# Side-chain edits in a minibinder against a LuxR-family response regulator

The target was a two-component system response regulator of the LuxR family, from Bifidobacteriaceae.

Target sequence: MSETQPIRVLIADDQELVRAGFAMVIDSQTDMTVVGQAGDGDEAVSMCGRLRPDVMLMDVRMPRVDGIEATRLIMEDQDHDRNIAPATTGNEANDAYKEANDTKSDDRQTREYANRRPATRVIILTTFDLDEYVMSAINAGASGFLLKDTEPETLLSSIRTVYQGNAIIAPSATKRLIAHMSARGDTGMGTSTIEPSISKNQGDDKKTNGEGIAYADPELDDLTEREREVLVEIARGLSNQEISDKLFISMPTVKTHVAHILAKIHARNRVQAVVFAYDNHLVS

Starting binder sequence: MLTEEEIQELWDFIQEYQQEIEELEAGGGGEENEELIEELKELRSRKFRQLAEDIRRRQRRRRRRRR

Binding was never measured: every structure and outcome described here was predicted computationally.

## The two helices and the N-terminal loop

The first mutant changed Leu10 to Ile in the binder's first helix, where the leucine lay against Met24 and Val25 of the target. Computed binding went down sharply, and no reliable bound arrangement emerged. Isoleucine is as hydrophobic as leucine but branches next to the backbone, so shape probably mattered here.

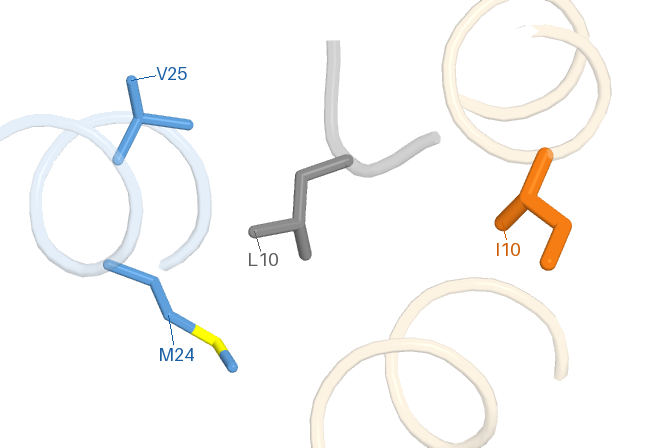
Leu10 to Ile, overlaid on the parent's pose, with the old side chain in gray, the new one in orange and target Met24 and Val25 in blue. Only one of the repeated predictions is pictured each time, with dashes for its possible hydrogen bonds; some don't hold up in repeat predictions, and the text doesn't count them.

In the second helix, Ile55 also touched target Met24. The edit Ile55 to Val sent computed binding down. Valine kept the contact and binder Arg56 gained one with the same methionine, but the smaller side chain may have covered it less fully.

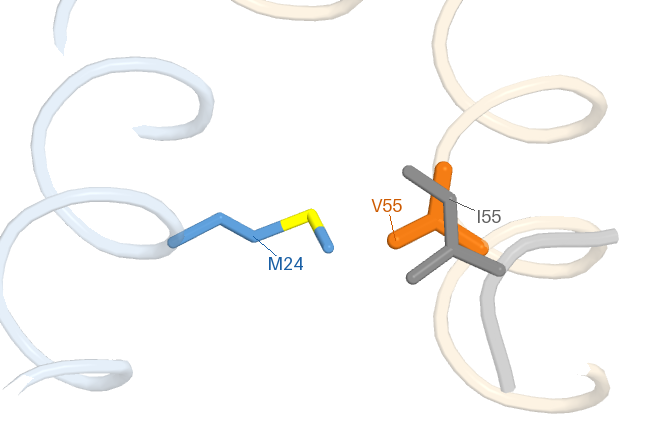
Ile55 to Val, beside target Met24.

Next came Tyr17 to Val, at a first-helix residue that hydrogen-bonded to the target's Gln15 and rested on its Leu17 and Val18. Computed binding went down steeply, leaving the binder without a dependable placement. Valine has neither ring nor hydroxyl, and this mutant alone could not separate the two losses.

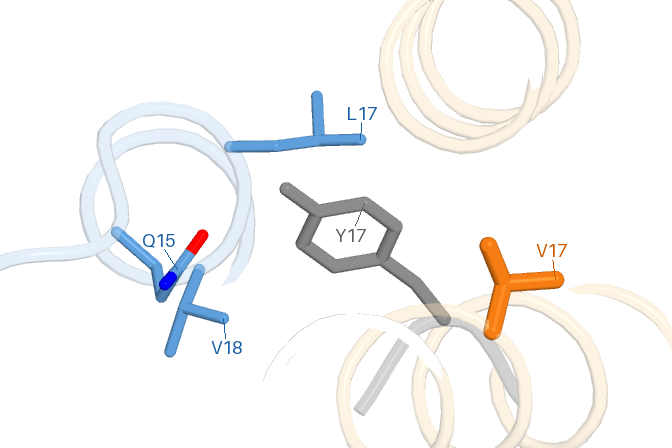
Tyr17 to Val, superimposed on the parent's pose, with target Gln15, Leu17 and Val18.

Leu2 to Val altered the binder's N-terminal loop, where the leucine met target Ser28. Computed binding went down by a wide margin, and the complex could not be modelled with confidence. That single lost contact does not readily explain so large an effect.

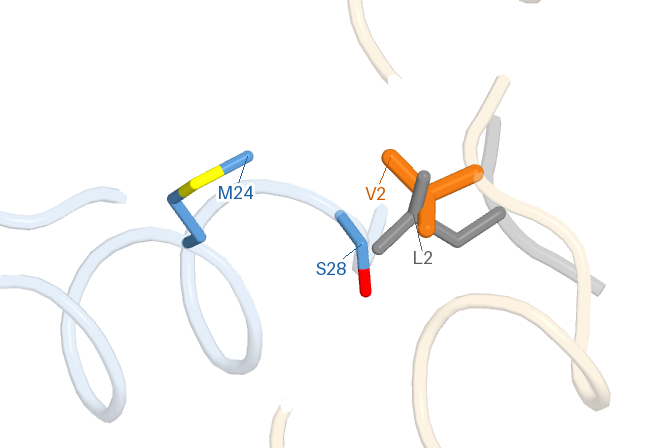
Leu2 to Val, near target Met24 and Ser28.

Back on the first helix, Phe13 to Asn replaced a ring that leaned on target Leu17. Again computed binding went far down, with no trustworthy pose. A small polar amide is presumably a poor cover for an exposed leucine. With none of these edits retained, the starting design remained the parent sequence.

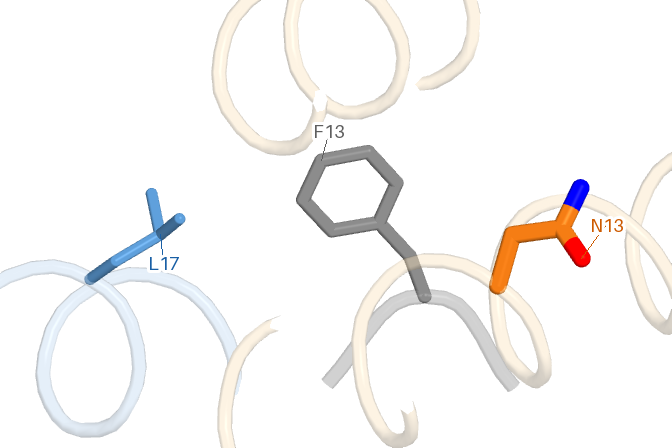
Phe13 to Asn, laid over the parent's pose, with target Leu17.

## The first helix and the loop before it

The edit Gln18 to Leu fell further along the first helix, where the glutamine touched target Val18. Computed binding went up, and this mutant became the parent sequence. Leu18 kept Val18 and also reached target Lys148, although binder Ile14 lost its own contact with Val18. A nonpolar side chain probably suited both the valine and the hydrocarbon stem of the lysine better than an amide had.

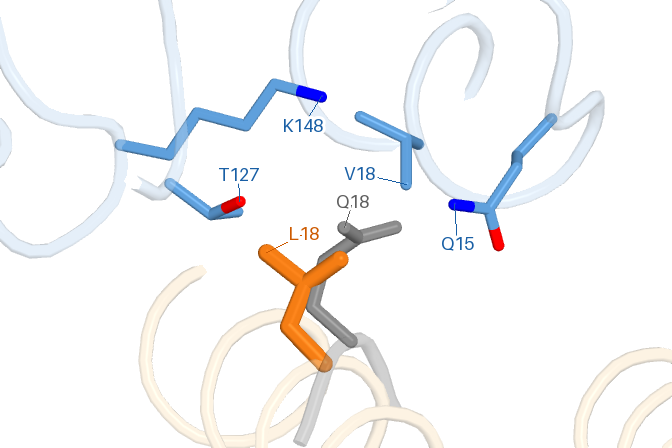
Gln18 to Leu, among target Gln15, Val18, Thr127 and Lys148.

On this background, Leu10 to Met revisited the binder residue lying over target Met24 and Val25. Computed binding went down, and the edit was dropped. Methionine held both contacts and added target Gly21, so touching more residues did not ensure a better fit. Its flexible, unbranched chain may have filled the site less snugly than leucine.

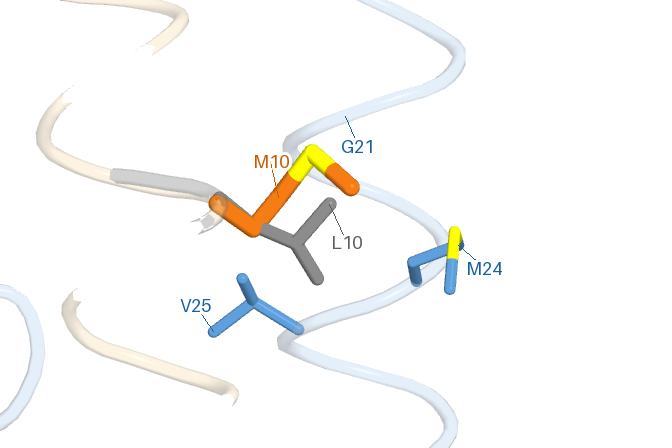
Leu10 to Met, with target Gly21, Met24 and Val25.

Another mutant, Leu10 to Gln, placed an amide against the same two target residues. Here computed binding went down heavily, and no convincing pose remained. Glutamine is close to methionine in length, which suggested that burying a polar group on this greasy patch carried a further cost.

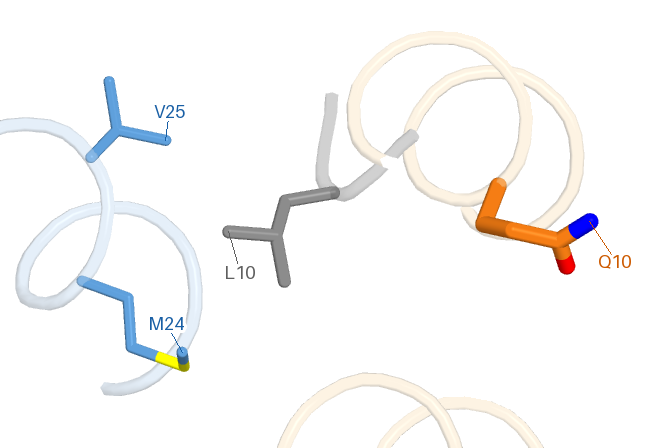
Leu10 to Gln, overlaid on the parent's pose, with target Met24 and Val25.

Leu2 to Asn returned to the loop contact with target Ser28. Computed binding went down, and the parent sequence kept its leucine. Asn2 still touched Ser28, as binder Ile7 now did too. Asparagine branches at the same carbon as leucine, which might explain why the pose survived here but not with valine, though the contacts did not settle this.

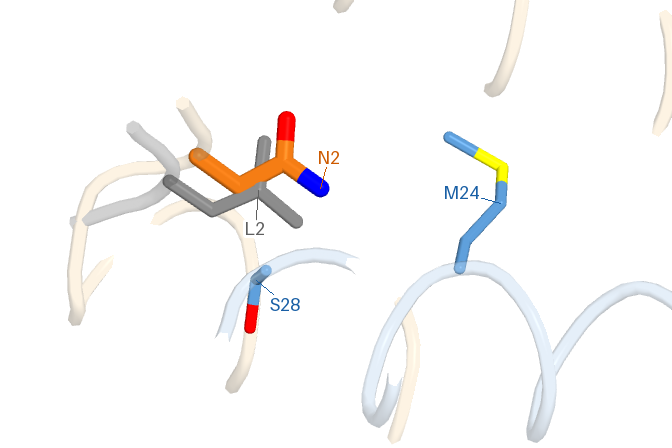
Leu2 to Asn, near target Met24 and Ser28.

Tyr17 to Phe removed the hydroxyl from a binder residue that hydrogen-bonded to target Gln15 and lay against Gln15, Leu17 and Val18. Computed binding held about level, and tyrosine stayed in the parent sequence. Phenylalanine touched all three target residues without the hydrogen bond. Taken with the valine mutant, this implied that the ring supplied most of what the position contributed.

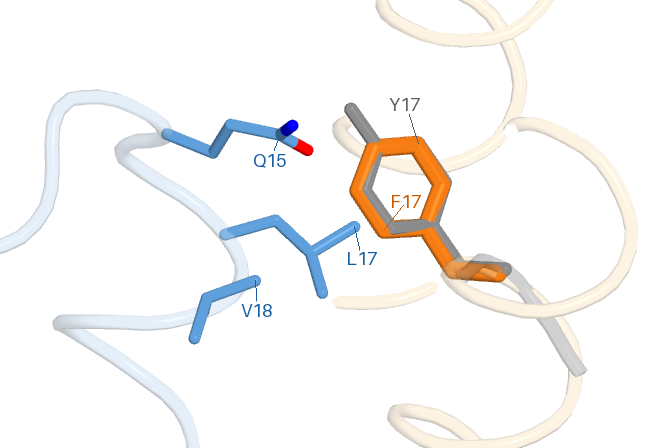
Tyr17 to Phe, against target Gln15, Leu17 and Val18.

## The helices facing target residues 16 to 25

In the second helix, Ser45 only grazed target Leu17. With the edit Ser45 to Met, computed binding went up, and the mutant took over as the parent sequence, now carrying both Leu18 and Met45. The methionine settled against target Glu16 and Leu17. Its longer nonpolar chain apparently bridged a gap that serine had left open, joining binder Phe13, Tyr17 and Phe48 around the target leucine.

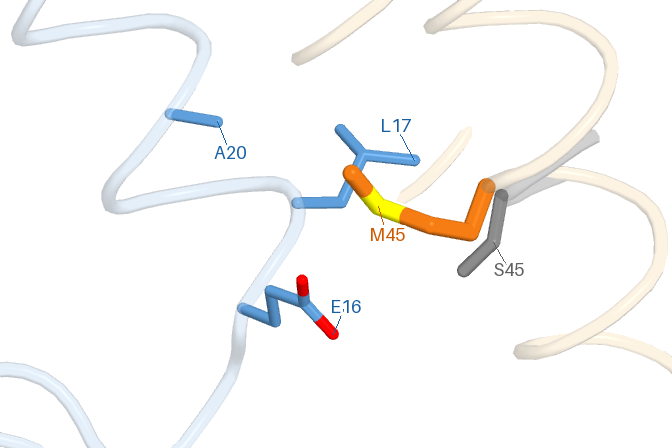
Ser45 to Met, with target Glu16, Leu17 and Ala20.

Leu10 to Arg introduced a long, charged side chain where the binder's leucine covered target Met24 and Val25. Computed binding went down drastically, and the prediction gave no credible complex. Neither target residue could offset a positive charge, so the arginine probably could not be accommodated there. The edit was discarded.

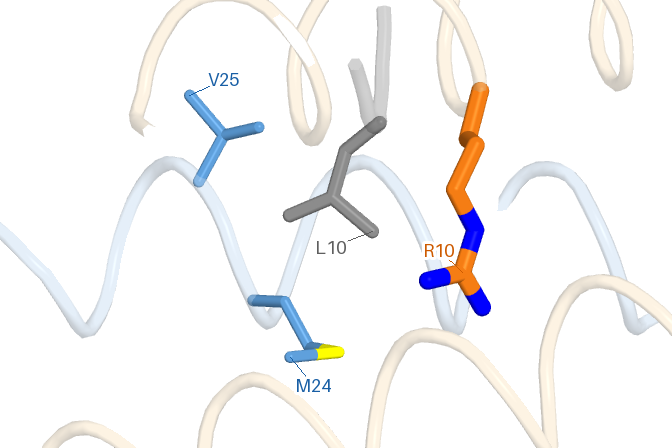
Leu10 to Arg, superimposed on the parent's pose, with target Met24 and Val25.

One helical turn on, Ile14 to Val shortened a binder side chain that sat on target Gly21 and Phe22. Computed binding was essentially unchanged, and the parent sequence retained isoleucine. Valine stayed on Gly21 but exchanged Phe22 for target Val18. The site seemed to accept either branched hydrophobic residue, perhaps because one contact compensated for the other.

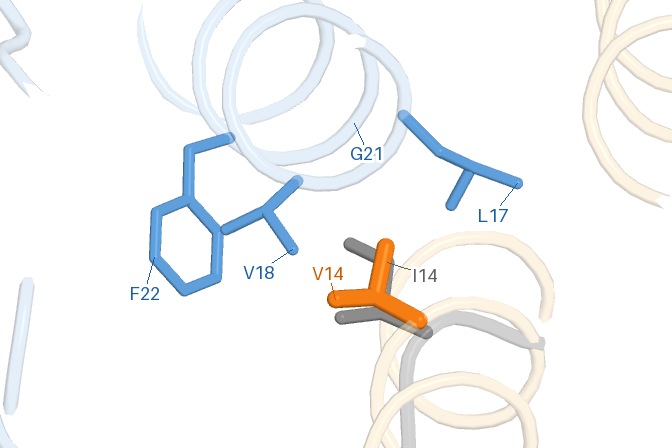
Ile14 to Val, among target Leu17, Val18, Gly21 and Phe22.

The edit Met45 to Arg changed the second-helix residue that rested on target Glu16 and Leu17. Computed binding went down, so methionine stayed. Arginine formed a salt bridge with Glu16 and still touched Leu17, while binder Phe48 picked up target Met24. An exposed ion pair competes with water, and this one may have been worth less than methionine's nonpolar packing.

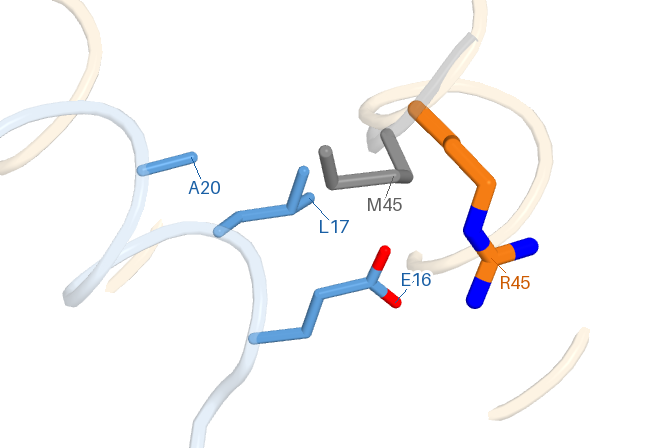
Met45 to Arg, with target Glu16, Leu17 and Ala20.

## The interface as a whole

The best design combined Gln18 to Leu with Ser45 to Met. Its computed binding stood far above that of the starting design, and its interface was predicted with confidence.

Final binder sequence: MLTEEEIQELWDFIQEYLQEIEELEAGGGGEENEELIEELKELRMRKFRQLAEDIRRRQRRRRRRRR

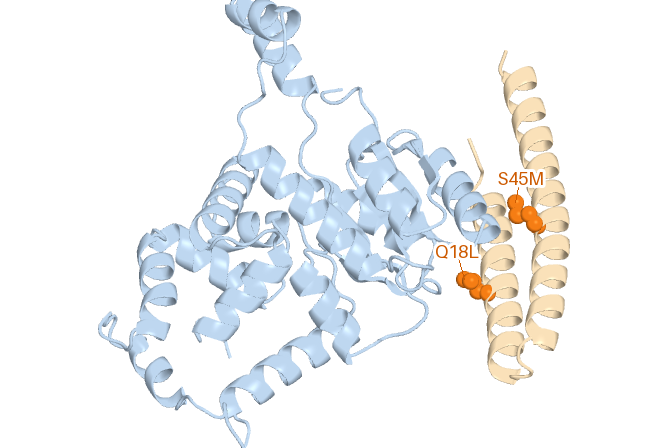
The whole final complex, with the target in pale blue, the binder in pale orange and the side chains that differ from the start as orange spheres.

The predictions favored close nonpolar coverage of the target's helical surface from Leu17 to Val25. On the binder, that meant leucine at position 10, aromatic rings at 13 and 17, and isoleucine or valine at 14, with leucine at 18 and methionine at 45 extending the covered area. Leu2 and Ile55 were also preferred to their tested replacements.

Other binder residues contributed contacts but were never edited, so their requirements remained unknown. Trp11 lay against target Phe22, Val25, Thr150 to Pro152 and Leu155, and hydrogen-bonded to the backbone of Thr150. Binder Gln15 bonded to the backbone of target Lys148, while Ile7, Phe48 and Ala52 added further packing.

The predictions disfavored polar or charged replacements at binder positions 2, 10, 13 and 45, even when a salt bridge formed. They also argued against valine at 2, 17 and 55, and against isoleucine or methionine at 10, where hydrophobic character was not enough without leucine's shape.